The target was the protein with UniProt accession Q56419. Its binding site was a mostly helical surface, bordered by loops and strands, with hydrophobic side chains lying among polar and charged ones. All structures were computed, and every judgment of binding was drawn from those models rather than from measurement.

Target sequence: MEGRTLEEVQEEVFKRHGVLVPKKELEDLAKALEEAGLLLTEKVEARLKEEEEKLKRERPMRLAGLSYPEGEREARAFLEAFRASYPGEGEEARVLLMPHLEPSRVPEVYGAALAALEKTPPPERIYLVGVAHRPLKEKAAALPVPFQTPFGPALPDLPALQALDALLPFELFNTPLAFREEHSLELPLFFLKGRFPEARVLPLLVARRSPELGEALKVVLRDFPGLLVLAVDLSHVGPRFGDTPLTRTLAEEARRRDLGFLERLAEGEPEAALAFLGANPTRIDGVEVVASLLPLLRERKGKVLAHRLDLEAPTLSAVGAGTLVL

Starting minibinder, 108 residues: GDLIERLEELAEEVIRYLKEHGEEELAREIEEQIKDIIEALKSGDTESAIEILTELAETIARVLHRLGAPEELVQKVAWLIMDVARALGMSPEQIYEIAKRFARAIER

The starting binder met the target through helices 4 and 5. On helix 4, W79 lay against target P144, L158, Q162 and F173. On helix 5, Y96 rested on target A163, L167, V219 and D223, while K100 and R104 formed salt bridges with target D223.

## Design 1: M82Y/I98F

With M82Y in helix 4 and I98F in helix 5, predicted affinity was far higher than at the start. Binder M82 had only rested against target Q162. The tyrosine covered both Q162 and D165, and hydrogen-bonded to the backbone of the first and the side chain of the second. Its ring and hydroxyl probably suited this polar stretch of helix better than methionine did. Binder position 98 made no lasting target contact in either form, so Y82 was the likelier cause, although it was not tested alone. Both mutations were carried forward.

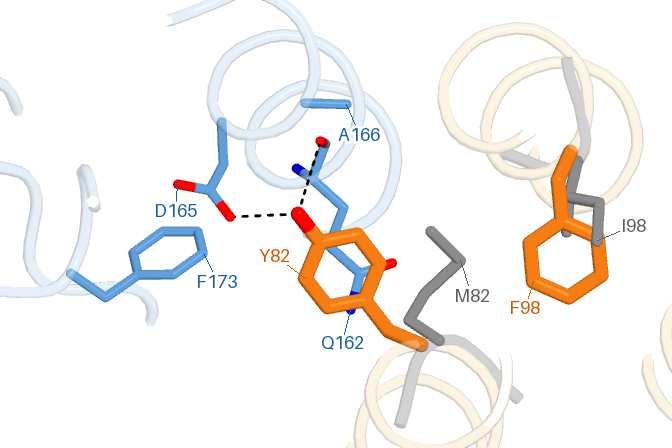
M82Y/I98F near target Q162, D165, A166 and F173, with old side chains in gray, new ones in orange and target residues in blue. The close-ups each come from a single predicted structure, whose polar contacts are dashed; a bond that most other predictions lack is treated as absent in the text.

## Design 2: Q75V/A103I

The binder carrying Q75V in helix 4 and A103I in helix 5 was predicted to bind far worse than the best design so far. Binder Q75 had touched target L158, and A103 had fitted against target P159 and F224. The mutant could not be placed reliably on the target, so its contacts were uninformative. A branched isoleucine may have been too bulky for the space that alanine filled, or valine, a poor helix former, may have unsettled helix 4. Neither mutation was kept.

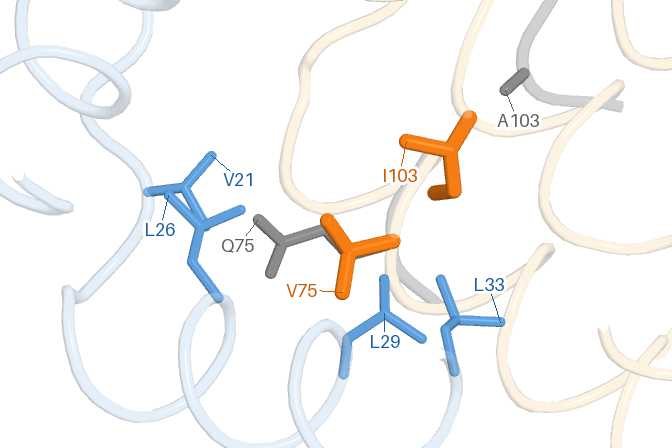
Q75V/A103I, with the earlier binder superimposed on the new pose and target V21, L26, L29 and L33 drawn.

## Design 3: I95L/F98I

The helix 5 pair I95L/F98I gave a far higher predicted affinity and became the best design so far. Binder L95 only grazed target A166, where isoleucine had packed, and the restored I98 stayed off the target. Further along the helix, R104 gained a salt bridge with target D223. The contacts at the mutated positions did not explain so large a gain. Removing the bulky phenylalanine may have let the binder's own helices settle better.

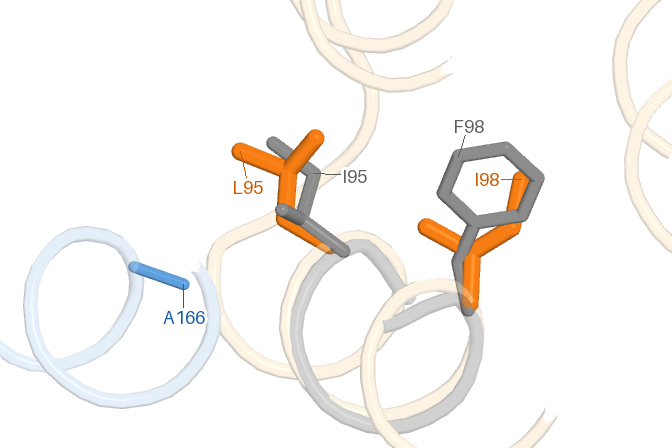
I95L/F98I beside target A166.

## Design 4: A78G/L95I

Predicted affinity was higher with A78G in helix 4 and L95I in helix 5, and both were retained. Glycine gave up the alanine's contact with target L158 but preserved its backbone hydrogen bond to target Q162. Isoleucine at binder position 95 recovered the fuller contact with target A166. That renewed hydrophobic packing was a plausible source of the gain, though the two effects were not separated.

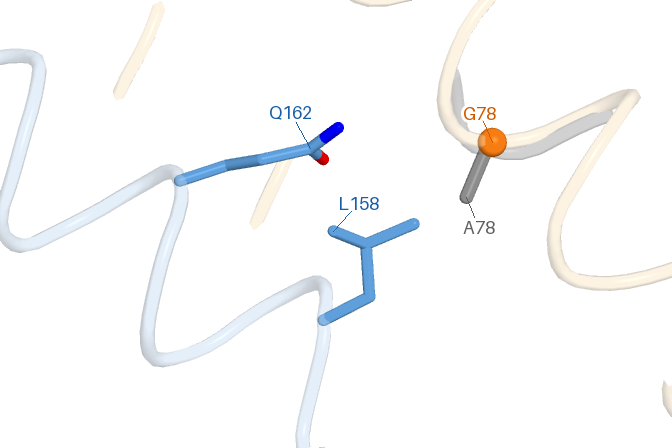
A78G beside target L158 and Q162.

## Design 5: G78A/I98M

G78A/I98M was predicted to bind slightly worse and was set aside. The methyl group of binder A78 again reached target L158, and the backbone hydrogen bond to target Q162 persisted. Methionine at binder position 98, like isoleucine, had no stable target partner. The interface offered no clear reason for the small loss, which may have reflected packing within the binder.

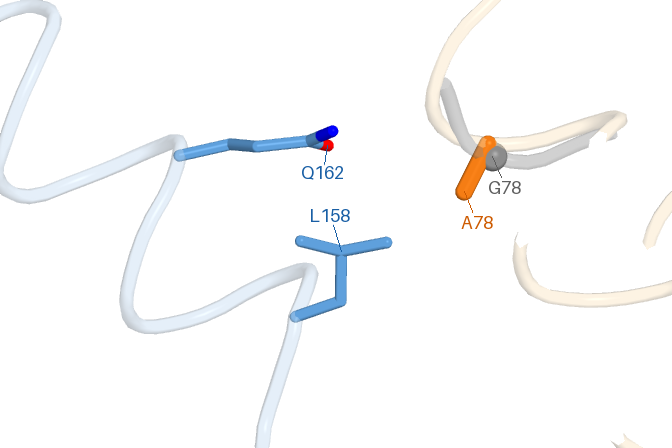
G78A with target L158 and Q162.

## Design 6: E71P/R108Y

Combining E71P in helix 4 with R108Y at the C terminus lowered predicted affinity. Proline still touched target L155, but could not replace the salt bridge between binder E71 and target R200. Binder E107 paired with R200 instead, and binder Q75 shifted from target L158 to P156. Position 108 did not engage the target before or after. The loss of the E71 charge pair and the shift in helix 4 contacts were possible causes. Design 4 remained the best design so far.

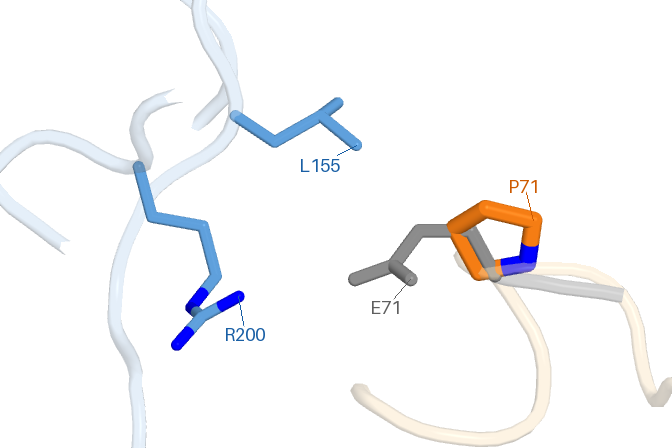
E71P next to target L155 and R200.

## Design 7: A69W/E72R/G78A

The loop mutation A69W, together with E72R/G78A in helix 4, left predicted affinity far lower, and none of the three was kept. Binder positions 69 and 72 had no persistent target contacts in either form, while A78 regained target L158. These contacts did not account for the drop. Since G78A had accompanied only a slight loss in design 5, suspicion fell on the bulky tryptophan or the charge reversal near the start of helix 4.

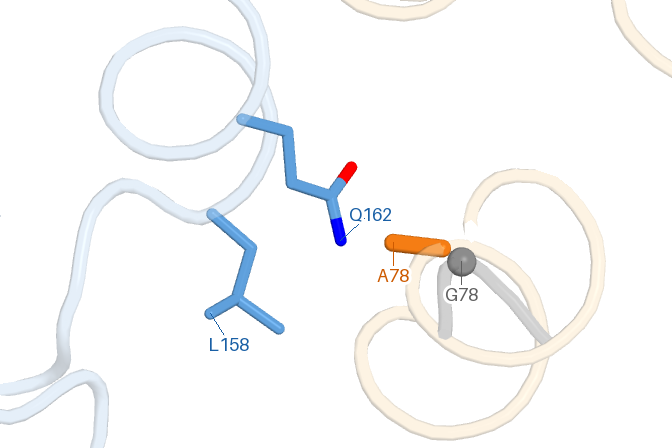
G78A shown against target L158 and Q162.

## Design 8: Y82R/I95F

With Y82R/I95F, the binder was predicted to bind far worse, and the pair was discarded. Binder R82 formed salt bridges with target D165 and E171, but lost the tyrosine's packing and its hydrogen bond to the backbone of target Q162. Binder F95 still met target A166. Elsewhere on helix 4, E71 lost target L155 and R200, and G78 lost its hydrogen bond to Q162, while helix 5 gained contacts. This pattern suggested that the binder had shifted, and that the new charge pairs did not compensate. Either mutation could have been responsible.

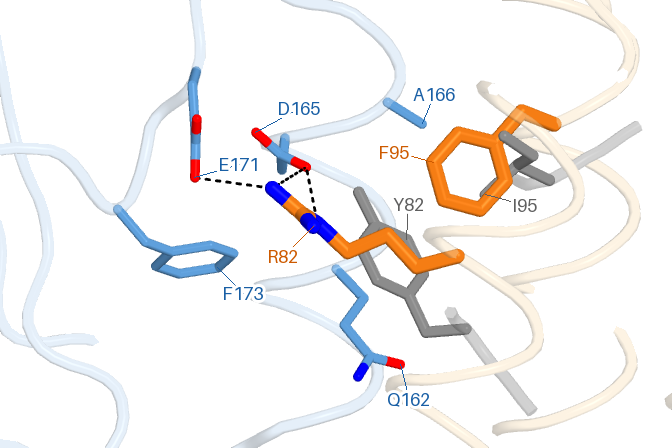
Y82R/I95F among target Q162, D165, A166, E171 and F173.

## Design 9: G78A/E107W

G78A/E107W raised predicted affinity slightly and became the best design so far. At the end of helix 5, E107 had made only marginal contact with target E124, another acidic residue. Tryptophan lay against target P159 and R200 and hydrogen-bonded to D157, as an indole can with its broad face and NH group. Binder A78 recovered target L158, while binder Y96 and F102 gained target F224 and P159, respectively. The added packing probably helped, though neither mutation was isolated.

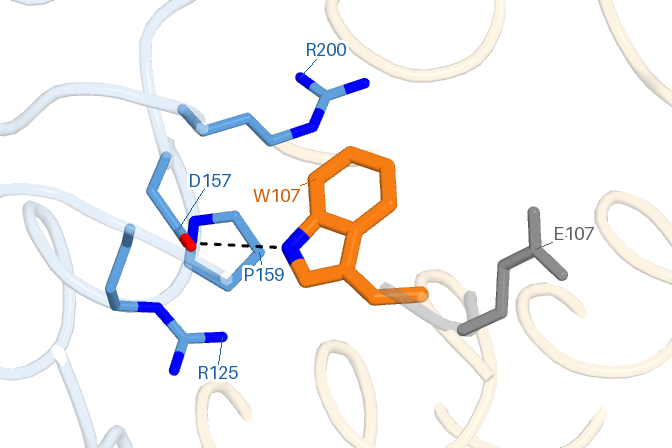
E107W near target R125, D157, P159 and R200.

## Design 10: D83M/W107E

Predicted affinity was lower for D83M/W107E, which was not carried forward. Binder position 83, in helix 4, stayed clear of the target. Binder E107 formed salt bridges with target R125 and R200, but also sat close to the acidic E124 and D157. Repulsion may have offset that attraction, and the tryptophan's packing was gone. Binder E71 also lost its salt bridge with target R200.

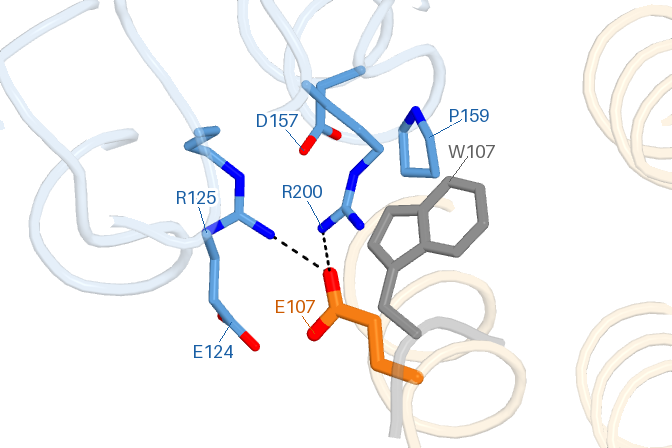
W107E with target E124, R125, D157, P159 and R200.

## Design 11: K76Y/W107E

K76Y/W107E was predicted to bind worse than design 9 and was dropped. Neither lysine nor tyrosine at position 76 of helix 4 held a target contact. Binder E107 paired with target R125 but lay near the like charge of E124, and the tryptophan's contacts disappeared. A second loss with a different companion mutation pointed toward W107E as the cause.

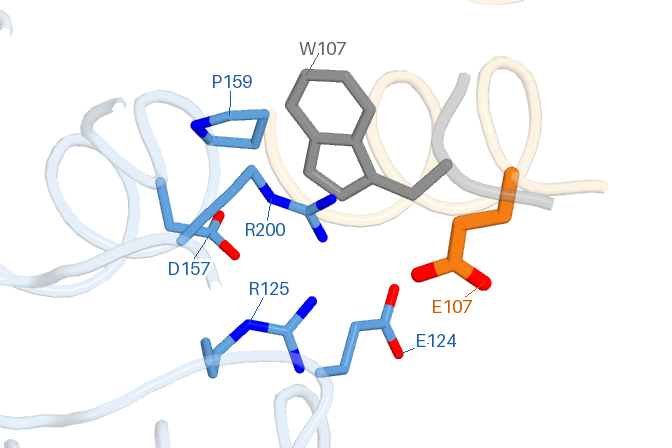
W107E beside target E124, R125, D157, P159 and R200.

## Design 12: A78S

The single mutation A78S left predicted affinity essentially unchanged, so alanine stayed. Serine preserved the contact with target L158 and the backbone hydrogen bond to target Q162, and its hydroxyl also bonded to Q162. That bond brought no evident benefit, perhaps because it merely replaced bonds to water.

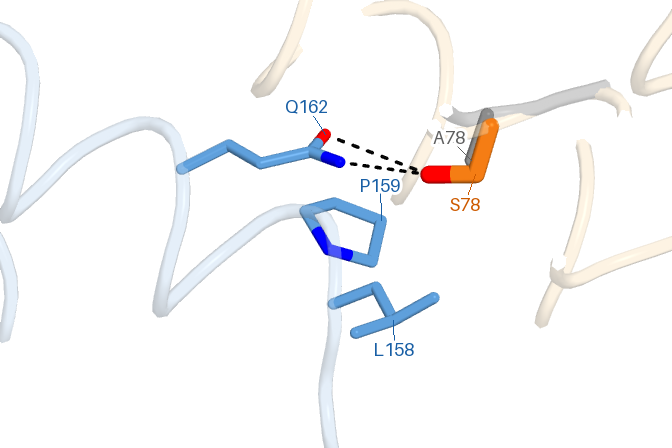
A78S near target L158, P159 and Q162.

## Design 13: D83Y/W107E

D83Y/W107E had a lower predicted affinity, leaving design 9 as the best design so far. Binder Y83, like the aspartate, found no lasting target partner. Binder E107 bridged to target R125 and R200, again close to the acidic E124 and D157. All three W107E designs lost the salt bridge from binder E71 to target R200 and the contact from binder Y96 to target F224, suggesting that tryptophan also supported the interface beyond its own contacts.

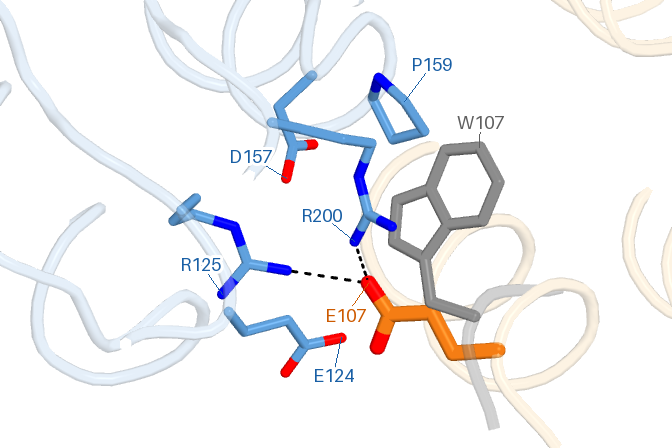
W107E among target E124, R125, D157, P159 and R200.

## Design 14: A87R/A99S/A103S

With A87R in helix 4 and A99S/A103S in helix 5, the binder was predicted to bind slightly better, and all three mutations were kept. Position 87 remained off the interface. Binder S99 lay against target A163, and S103 against target P159 and F224, just as the alanines had. Serine was apparently small enough for both spaces, but the unchanged contacts left the gain unexplained.

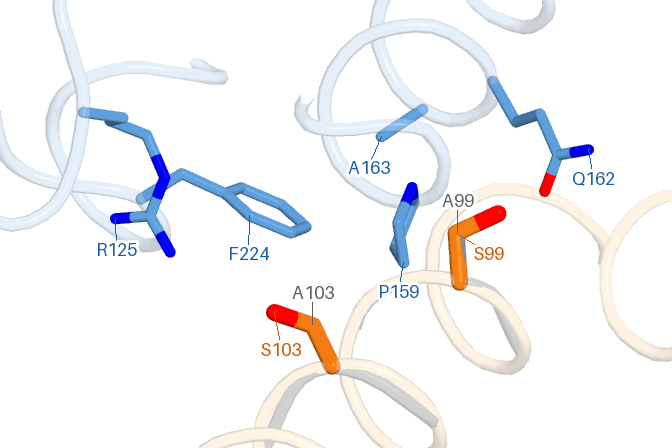
A99S/A103S with target R125, P159, Q162, A163 and F224.

## The final design and what the predictions favored

Design 14 was the best overall, with a far higher predicted affinity than the start and a confidently modelled interface. Its net mutations were M82Y/A87R/A99S/A103S/E107W.

Final sequence: GDLIERLEELAEEVIRYLKEHGEEELAREIEEQIKDIIEALKSGDTESAIEILTELAETIARVLHRLGAPEELVQKVAWLIYDVARRLGMSPEQIYEISKRFSRAIWR

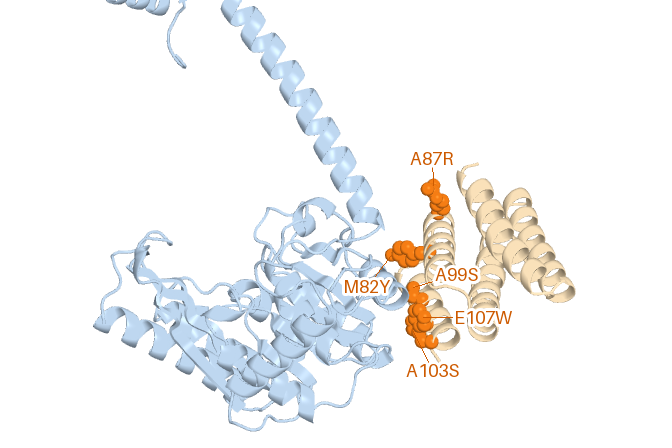
The final complex, with the target in pale blue, the binder in pale orange and side chains that differ from the start as orange spheres.

The predictions favored two binder helices presenting aromatic side chains. W79 covered target P144, L158 and F173, while Y96 covered the patch around target L167, V219 and F224 and hydrogen-bonded to D223. Neither was mutated, so their importance was inferred from contacts alone. Among the residues tried, tyrosine was favored at binder position 82, combining packing with hydrogen bonds to target Q162 and D165. Tryptophan was favored at 107, although only its contact with target R200 persisted in the final model.

Between these aromatic residues, the favored binders had small side chains at positions 78, 99 and 103, isoleucine at 95 against target A166, and isoleucine off the interface at 98. Salt bridges lined the edges, joining binder E71 to target R200, binder R86 to target D165 and E171, and binder R104 to target D223.

The changes to avoid were all tested in combination, so each remained a suspect rather than a proven cause. They included binder P71, V75, R82, F95, F98 and I103, added bulk or reversed charge near the start of helix 4, and glutamate at 107 beside the target's mixed charges. At both 82 and 107, the predictions favored an aromatic ring lying against the target over a charged side chain, even one that formed salt bridges.